The target was a bacterial anthranilate synthase, with the sequence: MTKLFMLDNLDSFTYNLVDEFQCLGFEPSVYRNTLSADFIFSKMLEHTQKTSEPVLLVLSPGPGEPNKAGCLMALIKMCAGRIPMLGICLGHQALIEHYGGLVDRAEEIVHGKASSITHSGCGAFENIQNPLPVARYHSLIGKDIPKSLDVIAQYNGMCMAISKDEDAVLAFQFHPESILTTFGATLLAQSIQHLLTLAPSLNNKVTGE

The starting design was a 73-residue minibinder: QINFANLTEDELKEYAYREFKKAGVFTKEIDDLSPEEKRILRLVAAKLVRRAKKGRVAVAIKLQIAEARFILQ

Predicted starting complex, target first:
Amino acid sequence: MTKLFMLDNLDSFTYNLVDEFQCLGFEPSVYRNTLSADFIFSKMLEHTQKTSEPVLLVLSPGPGEPNKAGCLMALIKMCAGRIPMLGICLGHQALIEHYGGLVDRAEEIVHGKASSITHSGCGAFENIQNPLPVARYHSLIGKDIPKSLDVIAQYNGMCMAISKDEDAVLAFQFHPESILTTFGATLLAQSIQHLLTLAPSLNNKVTGE
Amino acid sequence: QINFANLTEDELKEYAYREFKKAGVFTKEIDDLSPEEKRILRLVAAKLVRRAKKGRVAVAIKLQIAEARFILQ
């Protein structure tokens, strides 16, 4: 069974996300972003070495900018191309920044409303209602999305989801764990499945440098 | 102790209403809730249905109280 590791970026509602994964049959190991990236990475590596179970890193929502969220950016740098990653809200922004995009203030601050996103209908979004009502709680957004990332959902010209299959990366600006997100649990389950189909390719990659 | 596994969606909705009222998230009678509050209650009930046979209703309701406060303020 896949082992989920979650980086807790000190979000008030991180345990809503944990509860969704537990209802899907996972038992996430949760680490606060105040721990070192090396320590958390060593725990993922240790689990991989001691078991034949695949691992997946979940990057939680959280306040503030990605580069001020404890070990968030350092952990992404260590895991990119090595560990499948799912990013939510702050985690989406952090992944965009890692690949060379910009994180900046959103023109509209959204609190407590569902927004109907348009999505690709592929991969994690396969057979998901389109447009899809989703919860948004953010003042920052990813901009200048690098061409190495696929934008797989949008709302009013804003990037709402990205993927990078080469690195087994998937992320959402919205909150699939929220009661305001239609089909949130299904989307999370399909996200994990999508990333796991890509994970064997990561194990064969040689980064050398 | 409540056996959530055998509750209907309407019974889980009533349970959620009572818990939200205990927590101060709702202050009105169920029929007097705002359209937004009524929508949140329906969505919470649907979430509890998915948890009723998994033994996770009590955990979920506490998490949903926190989220509902955030949405409604």
């Amino acid at each position: 069974m896949t082992k989920l590791f979650m980086l807790d970026n000190l979000d008030s509602f991180t345990y809503n996300l944990v509860d969704e994964f537990q209802c899907l049959g996972f038992e996430p190991s949760v680490y606060r972003n105040t721990l070192s990236a090396d320590f958390i990475f060593s725990k993922m590596l240790e689990h991989t070495q001691k078991t034949s179970e695949p691992v997946l890193l979940v990057l939680s929502p959280g306040p503030g900018e990605p580069n001020k969220a404890g070990c968030l950016m350092a952990l992404i740098k260590m895991c990119a191309g090595r560990i499948p990653m799912l990013g939510i809200c702050l985690g989406h922004q952090a992944l965009i920044e890692h690949y060379g995009g910009l994180v900046d203030r959103a023109e509209e601050i959204v609190h407590g409303k569902a927004s109907s996103i348009t999505h690709s209908g592929c991969g994690a979004f396969e057979n998901i209602q389109n447009p899809l009502p989703v919860a948004r709680y953010h003042s920052l957004i990813g901009k200048d999305i690098p061409k190495s990332l696929d934008v797989i959902a949008q709302y009013n010209g804003m990037c709402m989801a990205i993927s990078k299959d080469e690195d087994a990366v998937l992320a959402f600006q919205f909150h699939p764990e929220s009661i305001l997100t239609t089909f949130g649990a299904t989307l999370l389950a399909q996200s994990i499945q999508h990333l796991l189909t890509l994970a064997p390719s990561l194990n064969n990659k040689v980064t050398g440098e | 102790q409540i056996n959530f596994a055998n509750l209907t969606e309407d019974e889980l909705k009533e349970y959620a209403y009572r818990e939200f009222k205990k927590a101060g998230v709702f202050t009105k009678e169920i029929d007097d809730l705002s359209p937004e509050e009524k929508r949140i209650l329906r969505l919470v009930a649907a979430k509890l249905v998915r948890r009723a046979k998994k033994g996770r209703v009590a955990v979920a309701i506490k998490l949903q109280i926190a989220e509902a406060r955030f949405i409604l303020q």

The site had a helical part and a loop part. On the target's helix, acidic D19 and E20 lay beside C23 and formed salt bridges with the binder's K47, R50, R51 and R56. The target's loops offered a nonpolar patch at I179 and L180, met by binder residues including L43 and I71, and an aromatic cluster of F13, H111 and Y137 around the binder's F70.

All structures and binding outcomes described here were computed, and none was measured. Each step was made on, and compared with, the best design so far, called the parent.

## Step 1: E36Q/I71F

E36Q/I71F came out behind the starting design in the prediction and was dropped. Position 36 had no lasting contact as either glutamate or glutamine. F71 kept the isoleucine's packing against target I179 and L180 and also reached G112 and Y137. The extra contacts did not explain the setback, and neither substitution was tested alone.

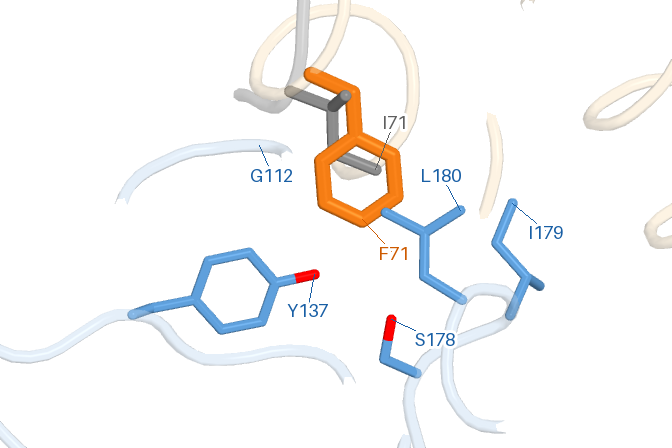
I71F beside target G112, Y137, S178, I179 and L180, with the old side chain in gray, the new one in orange and target residues in blue. Throughout, dashed lines are the polar contacts of just the one model drawn; the text follows the consensus of the predictions, so the two can differ.

## Step 2: E36F

With E36F alone, the modelled interaction got stronger, and this design became the parent. Where the glutamate had found no stable partner, the phenylalanine lay against target L180. The ring probably helped by covering a nonpolar side chain that a charged carboxylate suited poorly.

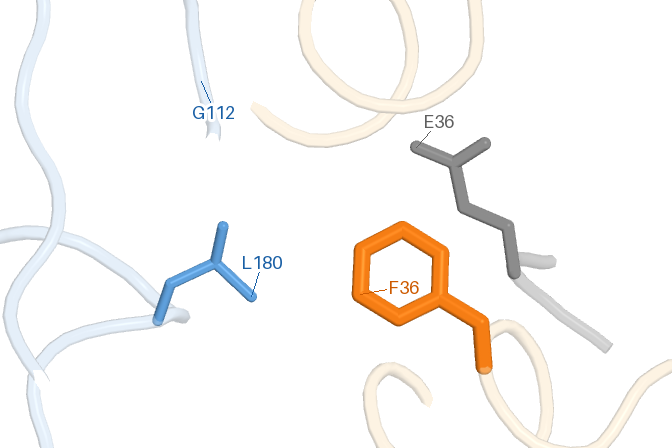
E36F with target G112 and L180.

## Step 3: L43R/K54Q

L43R/K54Q outperformed the parent in silico, and both substitutions were carried forward. Like the leucine, R43 rested on target I179, but it added hydrogen bonds to T182 and to the backbone of I179 and L180. Arginine can suit such a loop because it combines a nonpolar stem with a tip rich in hydrogen-bond donors. Q54 kept the lysine's bond to the backbone of target C23 and also packed against that residue, so either substitution could have contributed.

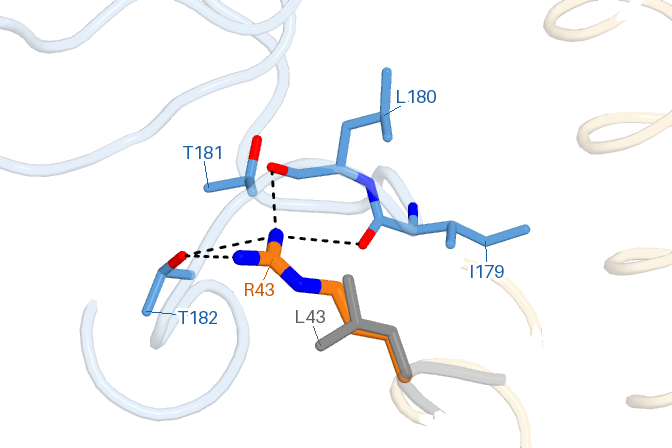
L43R alongside target I179, L180, T181 and T182.

## Step 4: K47Q/R50V/A66V

By the model, K47Q/R50V/A66V was less likely to bind, so the parent stayed. K47 had formed a salt bridge with target E20 and a hydrogen bond to the backbone of E177, whereas Q47 only grazed them. V50 lost the arginine's contact with target C23, while V66 settled against target F13. Losing the charge pair was a plausible cause, though it could not be separated from the other changes.

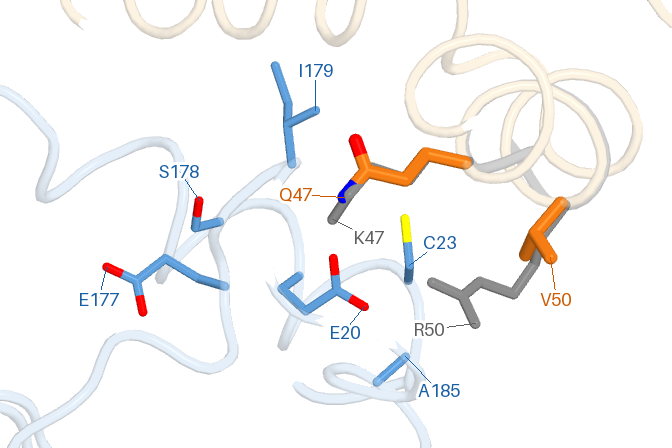
K47Q and R50V near target residues including E20, C23, E177 and I179.

## Step 5: K28A/I30Y

K28A/I30Y left the prediction essentially unchanged and was not kept. Both positions sat in a binder loop and had no persistent contact with the target before or after, which was consistent with the neutral result.

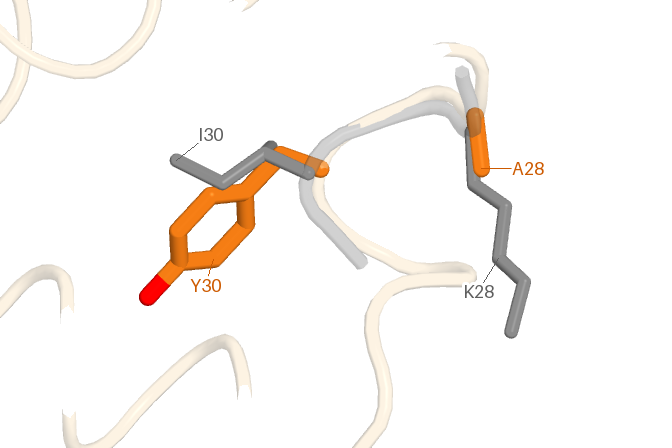
K28A and I30Y, with no target residue near enough to be drawn.

## Step 6: K22R/A66P

K22R/A66P performed about as well as the parent in silico and was set aside. Position 22, on the binder's first helix, did not engage the target with either side chain. Position 66, on the third helix, only brushed target F13 as alanine or proline. Proline often strains a helix, but the pair showed no net penalty here.

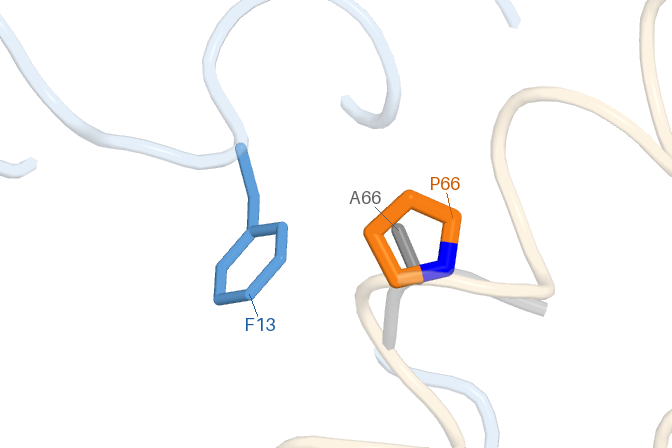
A66P next to target F13.

## Step 7: F20L/R39E/Q64F

The prediction put F20L/R39E/Q64F ahead, and all three substitutions entered the parent. Binder positions 20 and 39 held no steady contact in either form. Q64 had lightly touched target N16 and I179, and F64 did the same while also skimming D19. Elsewhere, the binder's K47 gained packing against target I179. These small shifts did not clearly account for the improvement, and no single substitution could be credited.

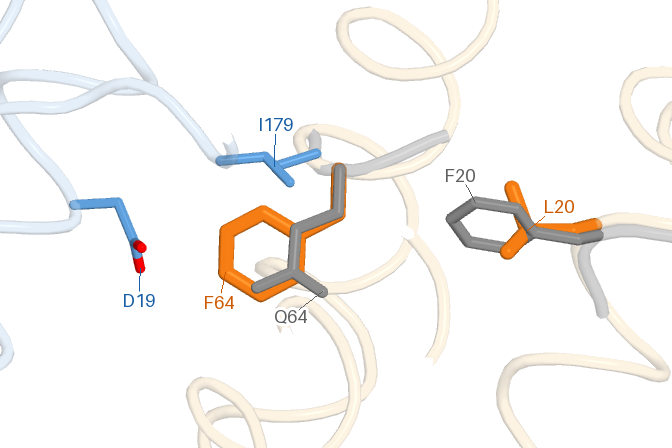
Q64F and F20L, shown with target D19 and I179.

## Step 8: R51F

R51F weakened the modelled interaction and was rejected. From the binder's second helix, R51 had formed salt bridges with target D19 and E20 while leaning on C23. The phenylalanine touched all three but could not pair with the acids. The binder's R50 picked up a salt bridge to target E20, apparently too little to compensate.

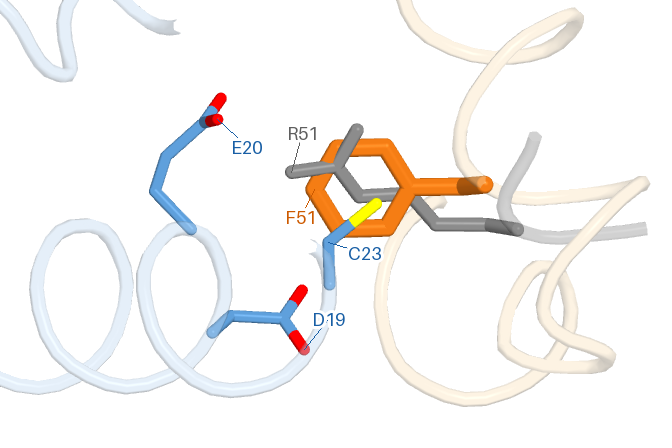
R51F facing target D19, E20 and C23.

## Step 9: R51I

R51I fell far behind the parent in the prediction, and the arginine stayed. The short, branched isoleucine retained only the contact with target C23, giving up both D19 and E20. The binder's R50 again paired with target E20. The result suggested that nonpolar contact with C23 was a poor replacement for a positive charge reaching the two acids.

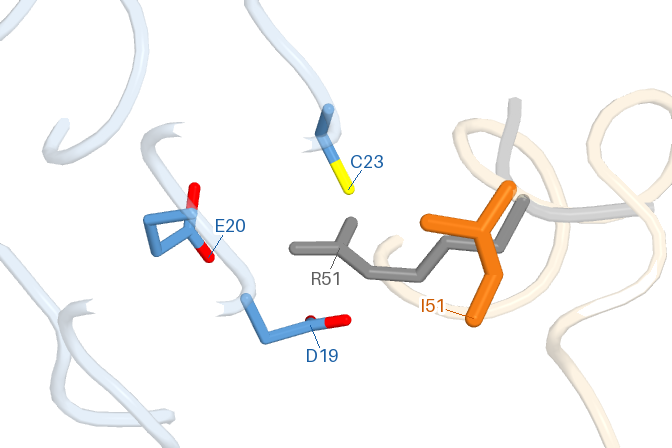
R51I with target D19, E20 and C23.

## Step 10: F70Y

By the model, F70Y was about as likely to bind as the parent, which was retained. Near the end of the binder's third helix, both rings nestled among target F13, H111 and Y137, and both residues made a hydrogen bond to H111, the phenylalanine through its backbone. The shared ring seemed to matter more than the added hydroxyl.

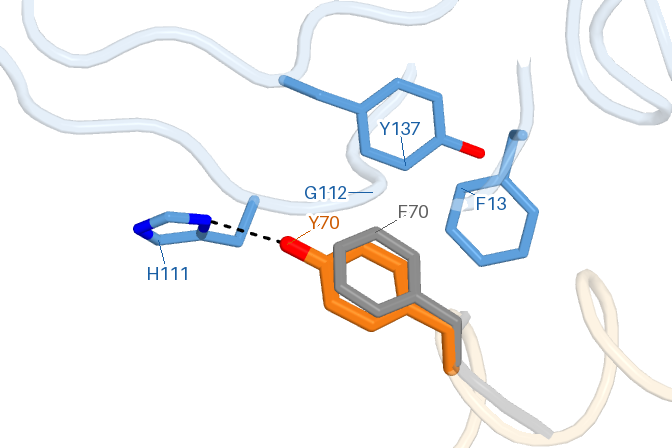
F70Y among target F13, H111, G112 and Y137.

## Step 11: F64L

F64L came out roughly level in the prediction and was not adopted. The leucine packed against target I179, where the phenylalanine had made only glancing contact with N16, D19 and I179. An aromatic ring therefore appeared unnecessary at binder position 64.

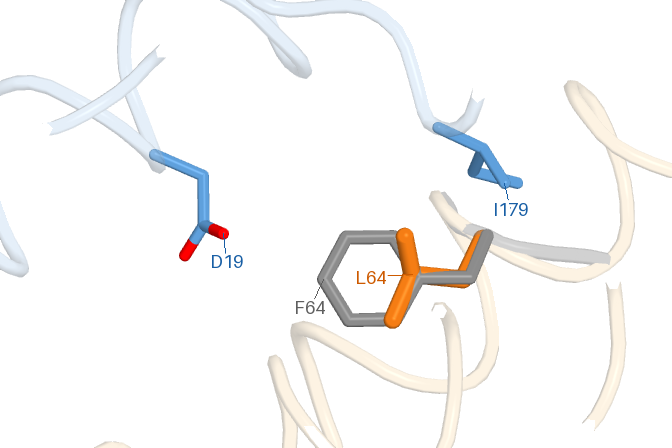
F64L near target D19 and I179.

## Step 12: R43Q/R50G

R43Q/R50G underperformed in silico and was discarded. Q43 still lay against target I179 but lacked the arginine's hydrogen bonds to that residue's backbone and to T182, perhaps because glutamine is shorter. G50 scarcely reached target C23, on which R50 had rested, and glycine also tends to destabilize helices. Either loss could have been responsible.

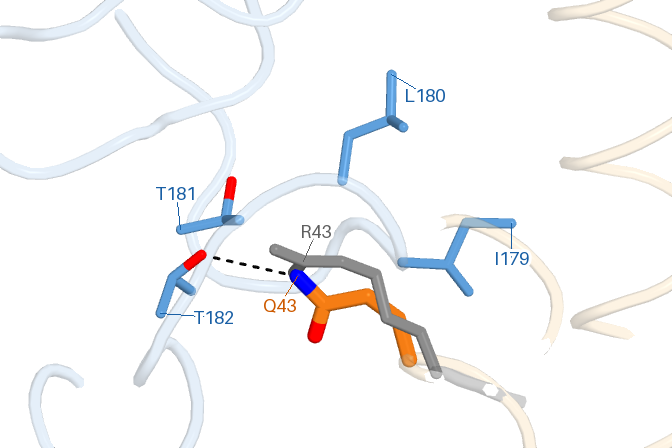
R43Q beside target I179, L180, T181 and T182.

## Step 13: F36V/Q54W/F70Y

The modelled interaction got weaker with F36V/Q54W/F70Y, and the parent stood. The small V36 lost the ring's packing against target G112 and L180. W54 hardly met target C23, where Q54 had both packed and bonded to the backbone. Y70 preserved the contacts of F70 and had been neutral alone in step 10, which pointed to position 36, position 54 or both.

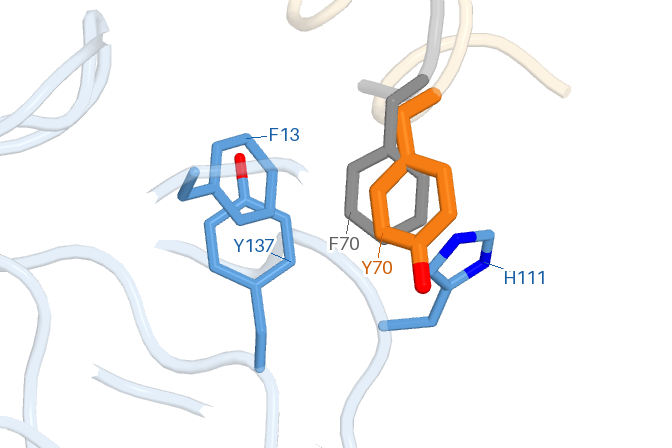
F70Y with target F13, H111 and Y137.

## Step 14: F36R/R43L

F36R/R43L made binding less likely, by the model, and was not carried forward. R36 exchanged the ring's packing against target G112 and L180 for a hydrogen bond to the G112 backbone. L43, a return to the starting residue, touched target I179 and L180 but could not supply the arginine's hydrogen bonds. The result agreed with steps 2 and 3 in suggesting a ring at 36 and a long donor at 43, without separating their effects.

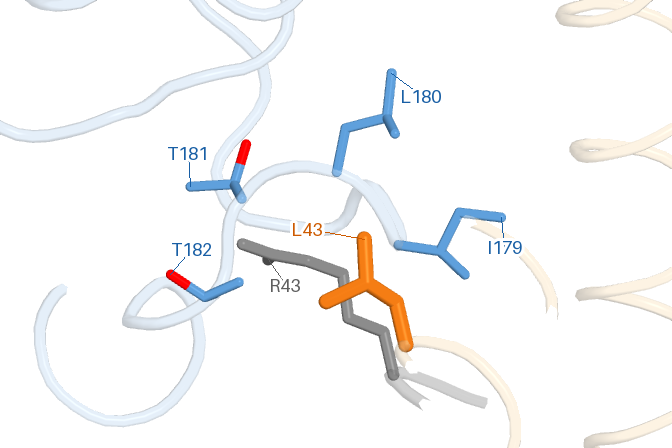
R43L next to target I179, L180, T181 and T182.

## Step 15: A68E/F70M

A68E/F70M trailed the parent in the prediction and was dropped. M70 held on to target F13 but lost H111 and Y137, suggesting that a flexible chain filled the aromatic cluster less well than a flat ring. E68 made fuller contact with target I179 than the alanine had, but placed a charge against a nonpolar side chain. The binder's I71 also lost its hold on I179, so the cause was not isolated.

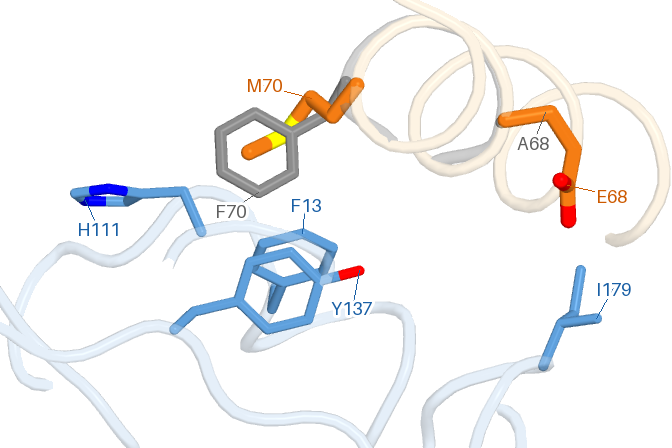
F70M and A68E with target F13, H111, Y137 and I179.

## Step 16: R51W

R51W underperformed by a wide margin in silico, leaving the parent in place. The tryptophan covered target D19, E20 and C23 and donated a hydrogen bond to D19, but the arginine's salt bridges were gone. The binder's Q54 also lost its bond to the backbone of target C23. Lost charge was the likely common factor in all three replacements of R51, although the contacts did not explain why tryptophan fared so poorly.

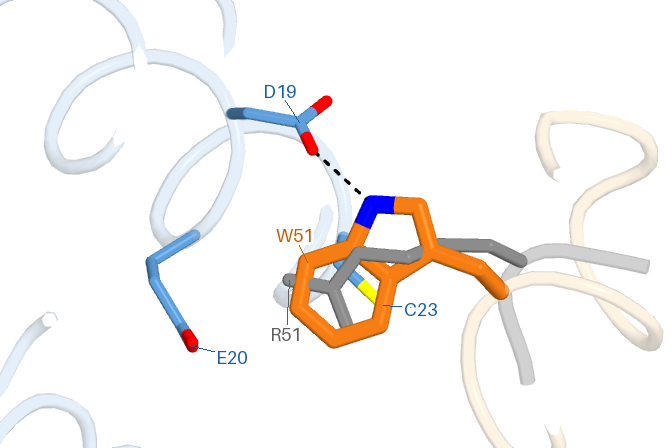
R51W opposite target D19, E20 and C23.

## The resulting design

The best design carried F20L/E36F/R39E/L43R/K54Q/Q64F, from steps 2, 3 and 7. It came out far ahead of the start in the prediction, and its interface was modelled with confidence.

Its sequence was: QINFANLTEDELKEYAYRELKKAGVFTKEIDDLSPFEKEILRRVAAKLVRRAKQGRVAVAIKLFIAEARFILQ

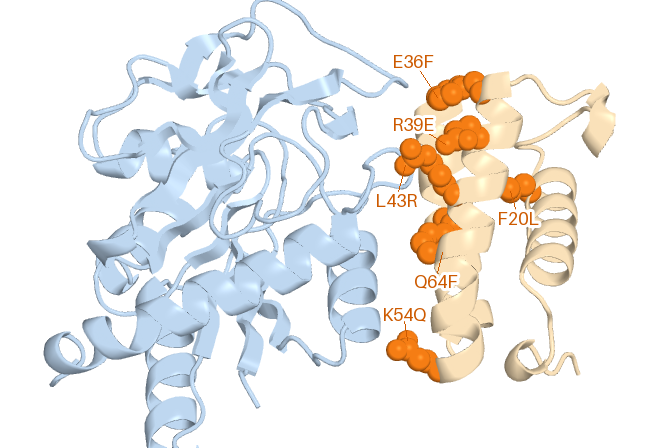
The whole final complex, with the target in pale blue, the binder in pale orange and the side chains that differ from the start as orange spheres.

## What the predictions favored

Against the target's helix, the predictions favored long, positively charged side chains facing D19 and E20. The evidence was clearest for the binder's R51, which bridged both acids, with K47 and R56 supplying further salt bridges. Beside them, binder R50 and Q54 covered target C23.

Against the target's loops, they favored a phenylalanine at binder position 36 to cover L180 and G112, and phenylalanine or tyrosine at 70 to sit among F13, H111 and Y137. Arginine at 43 appeared to suit target I179 and T182 by combining packing with hydrogen bonds, although it was only ever changed alongside other positions. The binder's V44 and I71 added nonpolar contact at target I179. Binder L63 lay along the target's helix and E67 bonded to target N16, S178 and the I179 backbone, but neither was varied.

The predictions argued most strongly against uncharged, hydrophobic residues at binder position 51. With less certainty, because the substitutions came in groups, they also disfavored removing the charge at 47, shortening 43 or 50, losing the ring at 36 or 70, and placing bulky aromatics at 54 or 71. More contact alone did not ensure a stronger modelled interaction, especially when it came at the cost of a salt bridge.